# Tuning a two-helix minibinder against a Vibrio phosphoesterase

Target sequence: MQTELLKDKLGNEYLAVIVPECLIRETLNSFYAHVGESEFSQMTQRQQIRDRGHYHLTALISPEFHLLKEEQQSSLVNQAVDLQILGLGRVIKDEQRCYYAVASSAAIAHLRESLGLPVKDLHITLGFTQYDIHGVDKGITTLIKGVSNA

Starting binder, 64 residues: QSEEREKMLKVIIIMLRQIEFLFGELEEKYRQGDIEEVYETIDEIFERVDQLIQFLKAMAKRLQ

In silico complex, binder last:
């Protein structure tokens, strides 16, 4: 997998990794088992519409990327990354629920550190009730216990 | 230093203008009764508000 530029709804570029479904299939199966067919279908449909049929992991948010000089921006695209999927995560806030695959990447952690950026909880959004939940921890501490391969 | 701080301020101002634009879109979609697009626009707003808060905190730390 490699880093690439994606665009948000307003056309702003950010640095991300498109994640093939096969990498997160086990996590999607856990999500299905956790919420059941009806909620899984609705929540994943909303995610797929928002993300234009892709699963992705954000390495640099748009403002972080745009703070960089053009030379730095160019050097960060098409960089090889290796993702480790840690399991199914969940956050609940204000009657909304968001489910995601929790991930880690030494390559992305190194990339962010070299730019002086704070550590980022890496995740791949799988679904949400009406809208996603932002500004919250989505790392290891949010993993759902007893839903994974057990 | 000074160049980095100026660029950070410009990014923050752009983010504020984008949030304002999204509130205009939210109002329009709400009046049209397009509930799914209202949810999508709310998502966009919340994401950018969170990003703005992160950048304001970074700016405040640099003043210390």
């Amino acid at each position: 997998m490699q880093t690439e530029l994606l665009k948000d709804k307003l056309g702003n570029e950010y640095l991300a990794v498109i994640v093939p479904e096969c990498l997160i299939r086990e996590t999607l199966n856990s999500f299905y088992a956790h919420v059941g067919e009806s909620e899984f279908s609705q929540m994943t449909q909303r995610q797929q519409i928002r993300d234009r049929g892709h699963y992705h992991l954000t390495a640099l948010i748009s403002p972080e990327f745009h703070l960089l000089k053009e030379e730095q921006q160019s050097s960060l695209v098409n960089q090889a990354v290796d993702l480790q999927i840690l399991g199914l995560g969940r956050v609940i806030k204000d009657e909304q629920r968001c489910y995601y695959a929790v991930a880690s990447s030494a390559a992305i952690a190194h990339l962010r550190e070299s730019l002086g950026l704070p550590v980022k909880d890496l995740h791949i959004t799988l679904g949400f009730t009406q809208y996603d939940i932002h500004g919250v921890d989505k790392g290891i501490t949010t993993l759902i216990k007893g839903v994974s391969n057990a | 230093q000074s160049e980095e701080r100026e660029k950070m301020l410009k990014v923050i101002i752009i983010m504020l203008r984008q949030i304002e634009f999204l509130f205009g879109e939210l109002e329009e979609k709400y009046r049209q009764g397009d509930i799914e697009e209202v949810y999508e626009t709310i998502d966009e707003i919340f994401e950018r508000v969170d990003q703005l808060i992160q950048f304001l905190k970074a700016m405040a730390k640099r003043l210390q």

The target is a Swiss Army Knife 2H phosphoesterase domain-containing protein from the Vibrio harveyi group. The binder's first helix meets target Leu10, Asn12, Pro63 and Leu67. Its second helix also reaches the loop around target Tyr131 and His134, and forms salt bridges with target Asp8, Arg46 and Arg50.

All structures and binding changes here are a model's predictions, not observations. Each design mutates the running best, initially the starting binder, and is compared with it.

## 1. Phenylalanine 46 to leucine

Binder Phe46, in the second helix, rests against target Tyr131. Mutating it to leucine gives a predicted gain in affinity. Leu46 keeps the same partner, so the contacts don't explain the gain, though a smaller hydrophobic side chain may fit more easily. This becomes the running best.

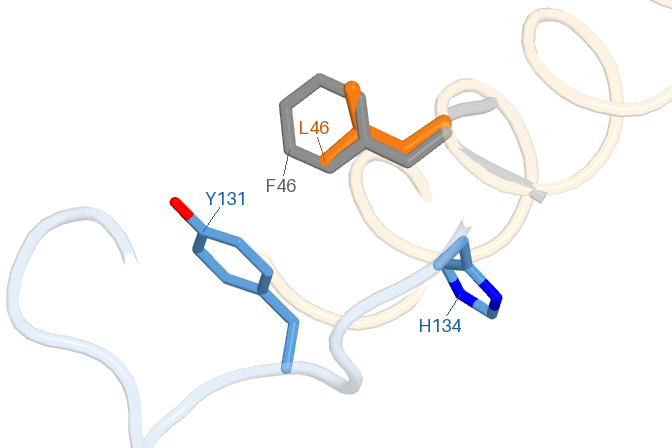
Phenylalanine 46 to leucine beside target Tyr131 and His134, with the old side chain gray, the new one orange and target residues blue. These views use one predicted model apiece and draw its polar contacts as dashes; the discussion ignores those that don't recur across predictions.

## 2. Glutamate 47 to arginine

Next door, binder Glu47 lies against target His134. Arginine here is a probable wash. It retains His134 and adds a salt bridge to target Asp8, but binder Tyr39 loses target Tyr131, and binder Lys29 approaches the like-charged target Lys9. These effects may cancel. Glu47 stays.

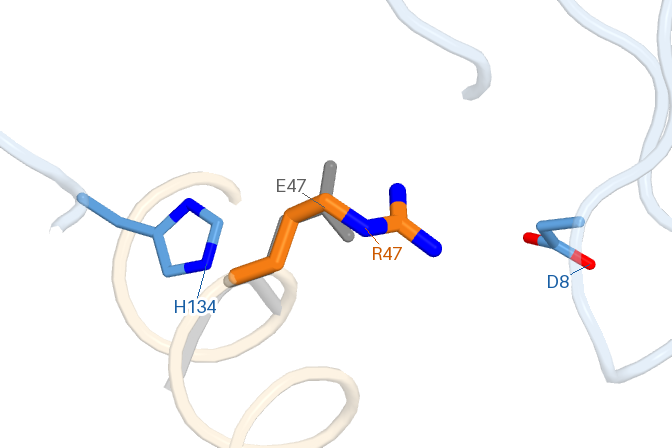
Glutamate 47 to arginine, with target Asp8 and His134.

## 3. Aspartate 43 to glutamate

Binder Asp43, in the second helix, forms a salt bridge with target Arg50, hydrogen-bonds to His134 and the Asp132 backbone, and touches Tyr131. What glutamate does is sharply reduce predicted binding. Glu43 holds no stable contact, and the binder repositions. The charge is unchanged, so the extra methylene probably pushes the carboxylate out of a precise polar network. Asp43 stays.

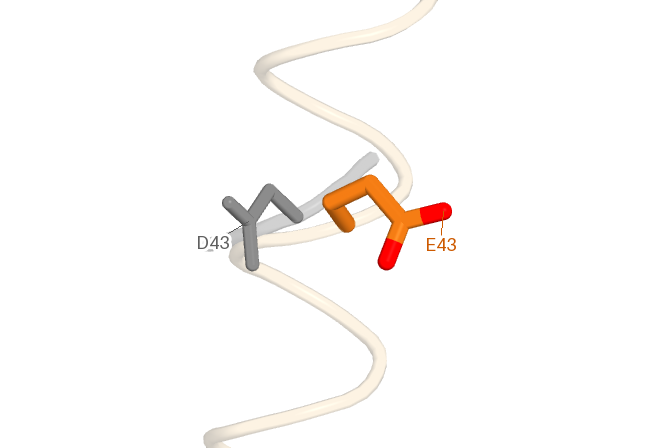
Aspartate 43 to glutamate, with the old binder overlaid on the new pose and no target residue near enough to draw.

## 4. Phenylalanine 55 to tyrosine

Binder Phe55, later in the second helix, contacts target Pro63, Glu64 and Leu67. It is changed to tyrosine, and the predicted outcome is a decline. Tyr55 hydrogen-bonds to Glu64 and reaches target Pro118, but leaves Pro63 and Leu67 as the binder moves. Accommodating the hydroxyl seems to cost useful hydrophobic packing. Phe55 stays.

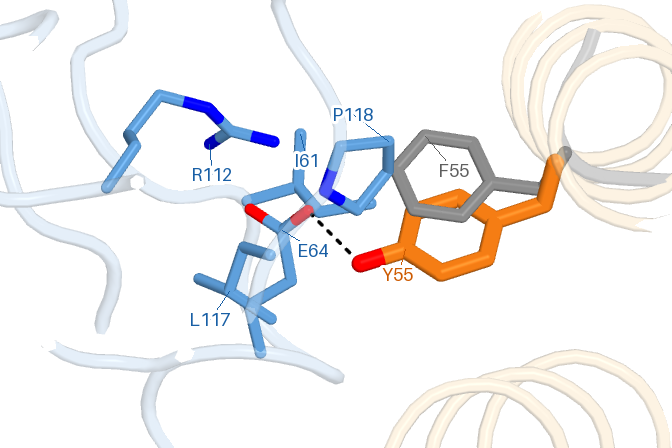
Phenylalanine 55 to tyrosine, with target Ile61, Glu64, Arg112, Leu117 and Pro118, and the old binder overlaid on the new pose.

## 5. Glutamine 18 to histidine

In the first helix, binder Gln18 touches target Leu10 and hydrogen-bonds to Asn12. The histidine variant shows a large predicted loss of affinity. His18 keeps both partners and adds target Pro63, yet the binder is displaced, separating its Met8 from target Leu67 and its Glu36 from target Arg46. The rigid ring may be awkward to accommodate. Gln18 stays.

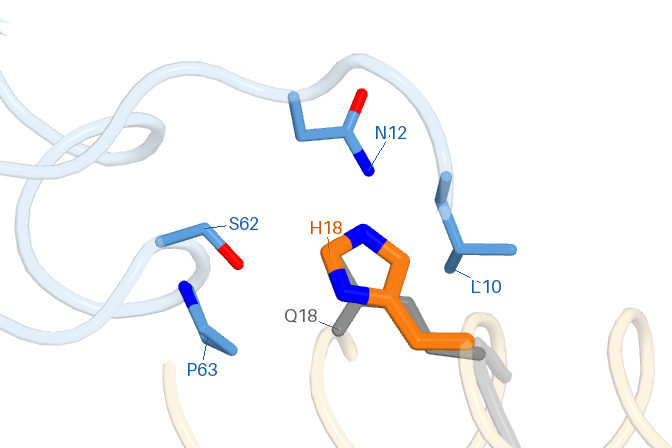
Glutamine 18 to histidine, with target Leu10, Asn12, Ser62 and Pro63, and the old binder overlaid on the new pose.

## 6. Mutations at 11, 21, 47 and 50

This design combines valine 11 to isoleucine, phenylalanine 21 to lysine, glutamate 47 to arginine and aspartate 50 to asparagine. Val11 touches target Pro63 and Leu67, Phe21 touches Leu10, Glu47 touches His134, and Asp50 touches His134 and Gly135.

Together they are a probable severe impairment. Each position keeps its partners and Ile11 adds target Glu64, but the binder settles differently. A charged lysine beside Leu10 is one suspect, though no single mutation can be blamed. None is kept.

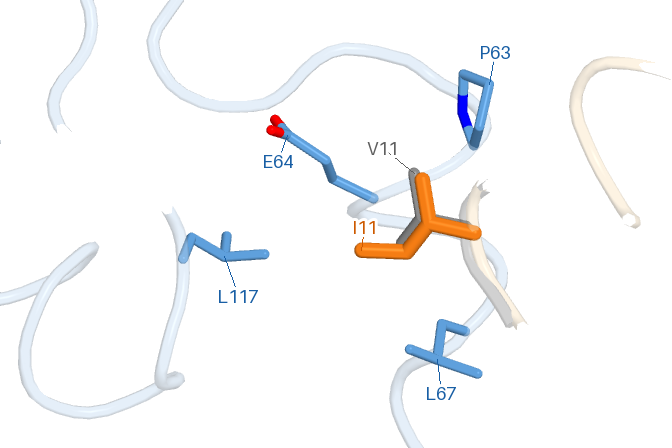
Valine 11 to isoleucine, with target Pro63, Glu64, Leu67 and Leu117, and the old binder overlaid on the new pose.

## 7. Glutamine 51 to glutamate

Binder Gln51, in the second helix, sits against target Ile61 and Pro63. Glutamate here reduces predicted binding. Its contacts are unchanged and offer no explanation, although a charge beside nonpolar residues could be costly in this design. Gln51 stays.

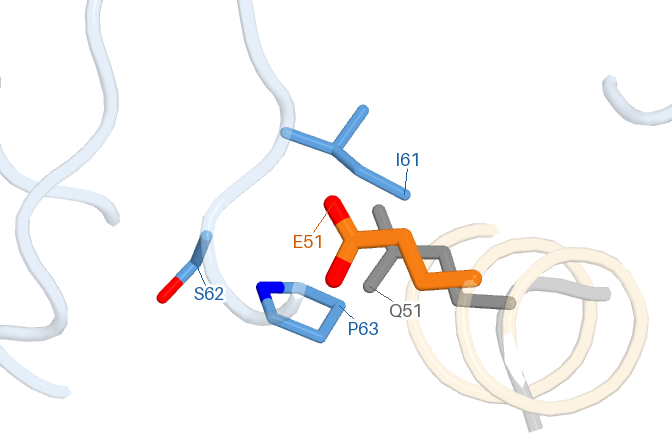
Glutamine 51 to glutamate, with target Ile61, Ser62 and Pro63.

## 8. Phenylalanine 21 to glutamine

Binder Phe21, in the first helix, covers target Leu10. With a change to glutamine, the predicted outcome is a steep decline. Gln21 still reaches Leu10, but the binder moves, and its Met8 and Gln18 lose target Leu67 and Asn12, respectively. A polar amide is probably poor cover for a leucine. Phe21 stays.

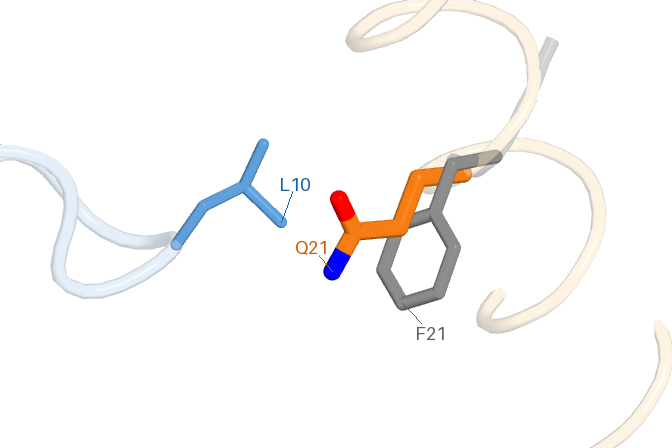
Phenylalanine 21 to glutamine, with target Leu10 and the old binder overlaid on the new pose.

## 9. Alanine 58 to leucine

Binder Ala58, near the end of the second helix, has no lasting contact with the target. The leucine variant brings a large predicted gain in affinity. Leu58 reaches target Leu117, while binder Gln54 meets target Ile61 and binder Arg62 hydrogen-bonds to the backbone of target Leu115. The larger side chain likely fills a hydrophobic gap and secures this end of the helix. This becomes the running best.

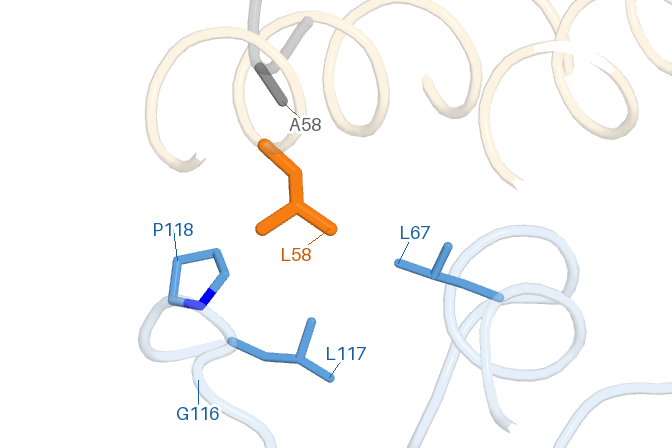
Alanine 58 to leucine, with target Leu67, Gly116, Leu117 and Pro118.

## 10. Glutamate 47 to methionine

Binder Glu47 still rests on target His134. Methionine in its place is a probable wash. Met47 keeps that contact, while binder Glu44 loses a salt bridge to target Lys9. Together with design 2, this suggests that His134 accepts a long side chain whatever its charge. The running best is unchanged.

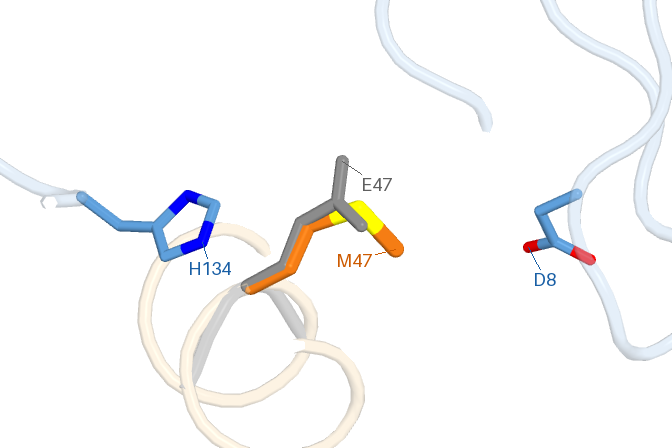
Glutamate 47 to methionine, with target Asp8 and His134.

## 11. Mutations at 11, 13, 23 and 47

This design combines valine 11 to isoleucine, isoleucine 13 to lysine, phenylalanine 23 to leucine and glutamate 47 to methionine. Val11 now touches target Pro63 and His66, and Glu47 touches His134. Ile13 and Phe23, both in the first helix, have no regular target partner.

Their joint effect is to boost predicted binding. Ile11 adds target Leu67, and binder Lys7 gains a hydrogen bond to the His66 backbone. Met47 keeps His134, while Lys13 and Leu23 remain off the interface. Fuller packing at 11 is plausible, but that mutation is never tested alone and also appears in design 6. The whole set enters the running best.

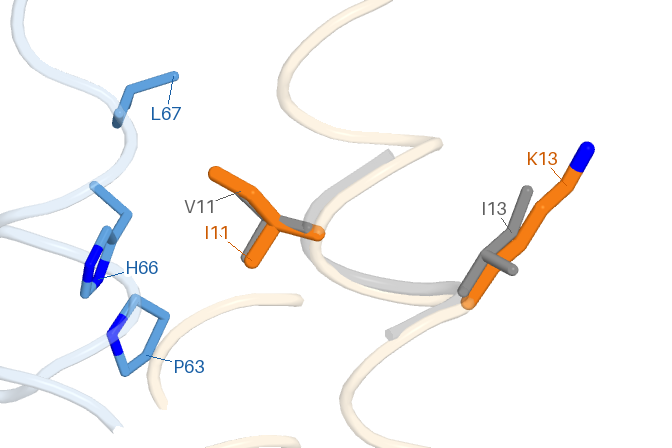
Valine 11 to isoleucine and isoleucine 13 to lysine, with target Pro63, His66 and Leu67.

## 12. Phenylalanine 21 to methionine

Binder Phe21, against target Leu10, is now changed to methionine. The predicted outcome is essentially no change. Met21 keeps the contact. Set beside design 8, this suggests that hydrophobicity matters more than an aromatic ring, although the surrounding binder differs. Phe21 stays.

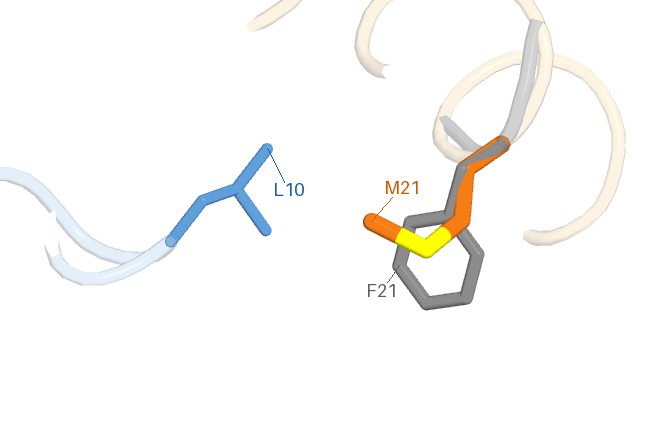
Phenylalanine 21 to methionine, with target Leu10.

## 13. Glutamine 51 to glutamate, revisited

Binder Gln51 still contacts target Ile61 and Pro63. This time the glutamate variant shows roughly equal predicted affinity, again with the same partners. The contacts don't explain the difference from design 7, but the mutations adopted since may make the interface more forgiving. Gln51 stays.

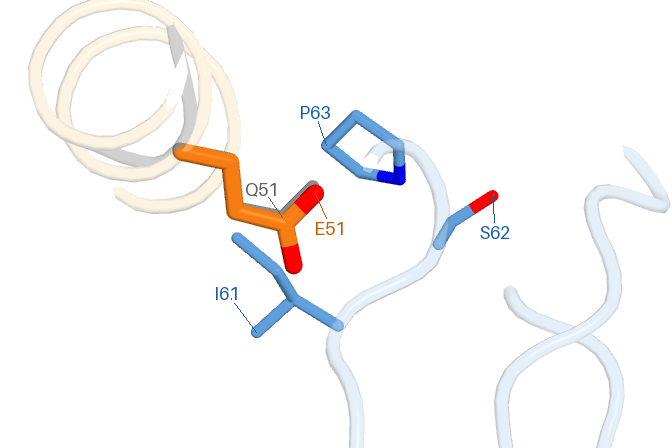
Glutamine 51 to glutamate, with target Ile61, Ser62 and Pro63.

## 14. Glutamate 40 to alanine

Binder Glu40, in the second helix, only grazes target Lys9 and Ile49. Alanine here is a probable wash. Ala40 makes no persistent contact, suggesting that the glutamate contributes little despite the nearby lysine. Glu40 stays.

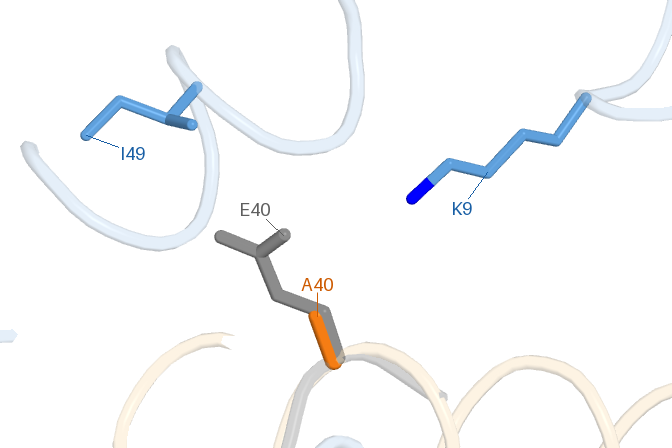
Glutamate 40 to alanine, with target Lys9 and Ile49.

## 15. Glutamine 18 to alanine

Binder Gln18 touches target Leu10 and hydrogen-bonds to Asn12. What alanine does is leave predicted binding about as it was. Ala18 loses the hydrogen bond and merely brushes Leu10. That bond therefore looks dispensable here, consistent with histidine's earlier problem being shape. Gln18 stays.

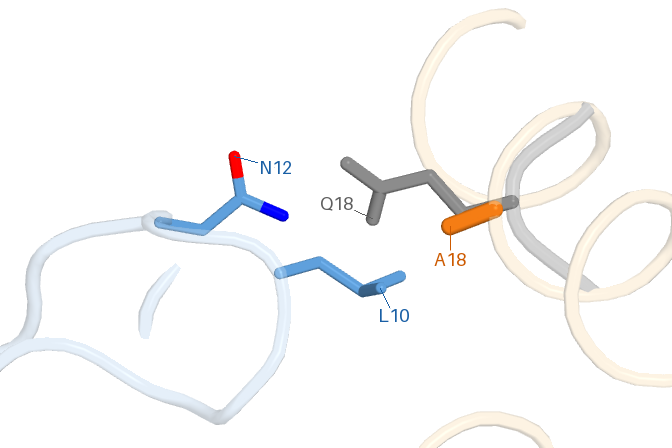
Glutamine 18 to alanine, with target Leu10 and Asn12.

## 16. Mutations at 22, 36, 39 and 48

This design combines leucine 22 to glutamate, glutamate 36 to methionine, tyrosine 39 to alanine and arginine 48 to lysine. Leu22 touches target Leu10, Glu36 pairs with Arg46, and Tyr39 lies against Gln130 and Tyr131. Arg48 pairs with target Asp8 and touches Leu10.

The predicted outcome is a decline. Glu22 puts a charge against Leu10, Met36 loses the salt bridge, and Ala39 scarcely reaches its partners. Lys48 keeps its contacts, while binder Glu44 nears the like-charged target Asp8. Any of these changes could contribute, and none is kept.

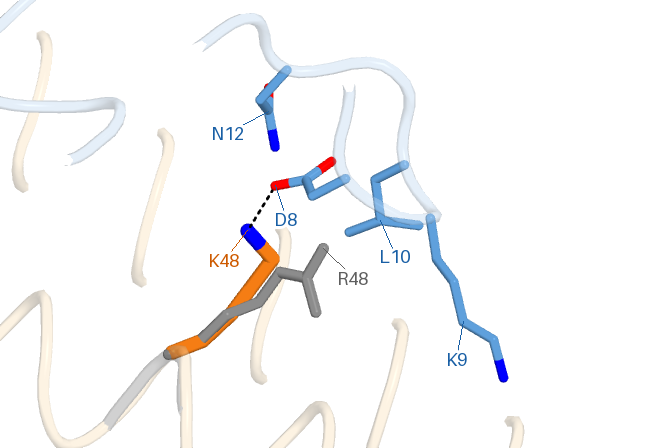
Arginine 48 to lysine, with target Asp8, Lys9, Leu10 and Asn12.

## 17. Phenylalanine 55 to leucine

Binder Phe55 sits against target Pro63 and Leu67. The leucine variant is predicted to match it in affinity. Leu55 retains both partners, though binder Asp50 loses target Gly135. Unlike tyrosine, leucine is entirely nonpolar, which may be what this patch needs. Phe55 stays.

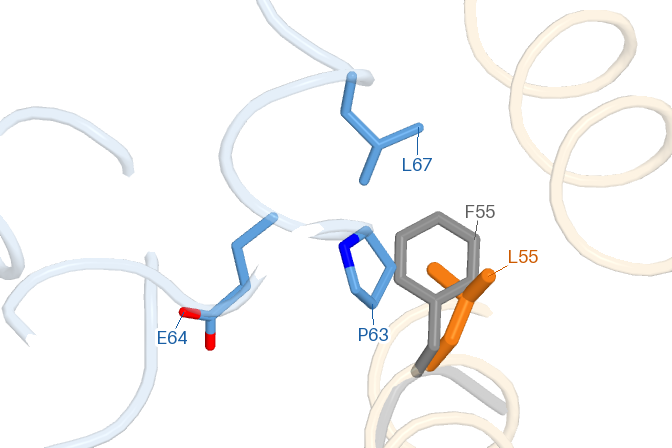
Phenylalanine 55 to leucine, with target Pro63, Glu64 and Leu67.

## What this target wants from a binder

Design 11 is the best overall, with a confidently modelled interface and far better predicted binding than the start. It carries Ile11, Lys13, Leu23, Leu46, Met47 and Leu58.

Final sequence: QSEEREKMLKIIKIMLRQIEFLLGELEEKYRQGDIEEVYETIDEILMRVDQLIQFLKLMAKRLQ

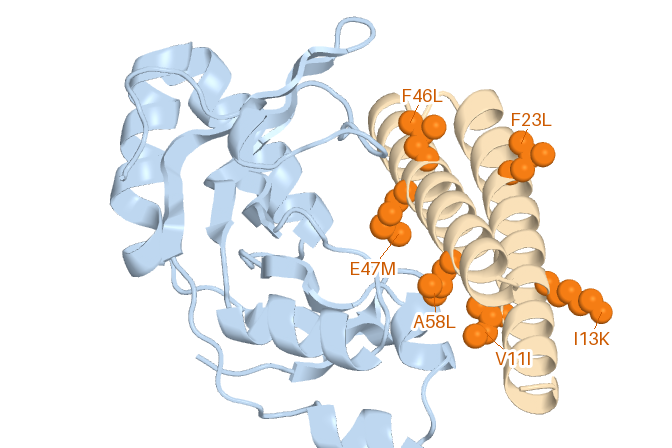
The final complex, with the target pale blue, the binder pale orange and side chains that differ from the start as orange spheres.

The predictions favor hydrophobic side chains on the target's nonpolar patches. The clearest case is binder Leu58 against target Leu117. They also favor leucine at binder position 46 against Tyr131, phenylalanine or methionine at 21 against Leu10, and phenylalanine or leucine at 55 against Pro63 and Leu67. Ile11 shares that last patch, though its own contribution is uncertain.

Among polar residues, the predictions favor the short Asp43, which links target Arg50, Asp132 and His134. Binder Leu22, Glu36, Tyr39 and Arg48 are worth keeping, although they are tested only together. Position 47 accepts varied long side chains, and 18 and 40 tolerate alanine.

The predictions argue against lengthening Asp43, or placing histidine at 18, glutamine at 21 or tyrosine at 55. Glutamate at 51 is neutral at best. Added salt bridges and hydrogen bonds do not ensure better predicted binding, so this target appears to want well-fitted hydrophobic contacts that leave the existing polar network in place.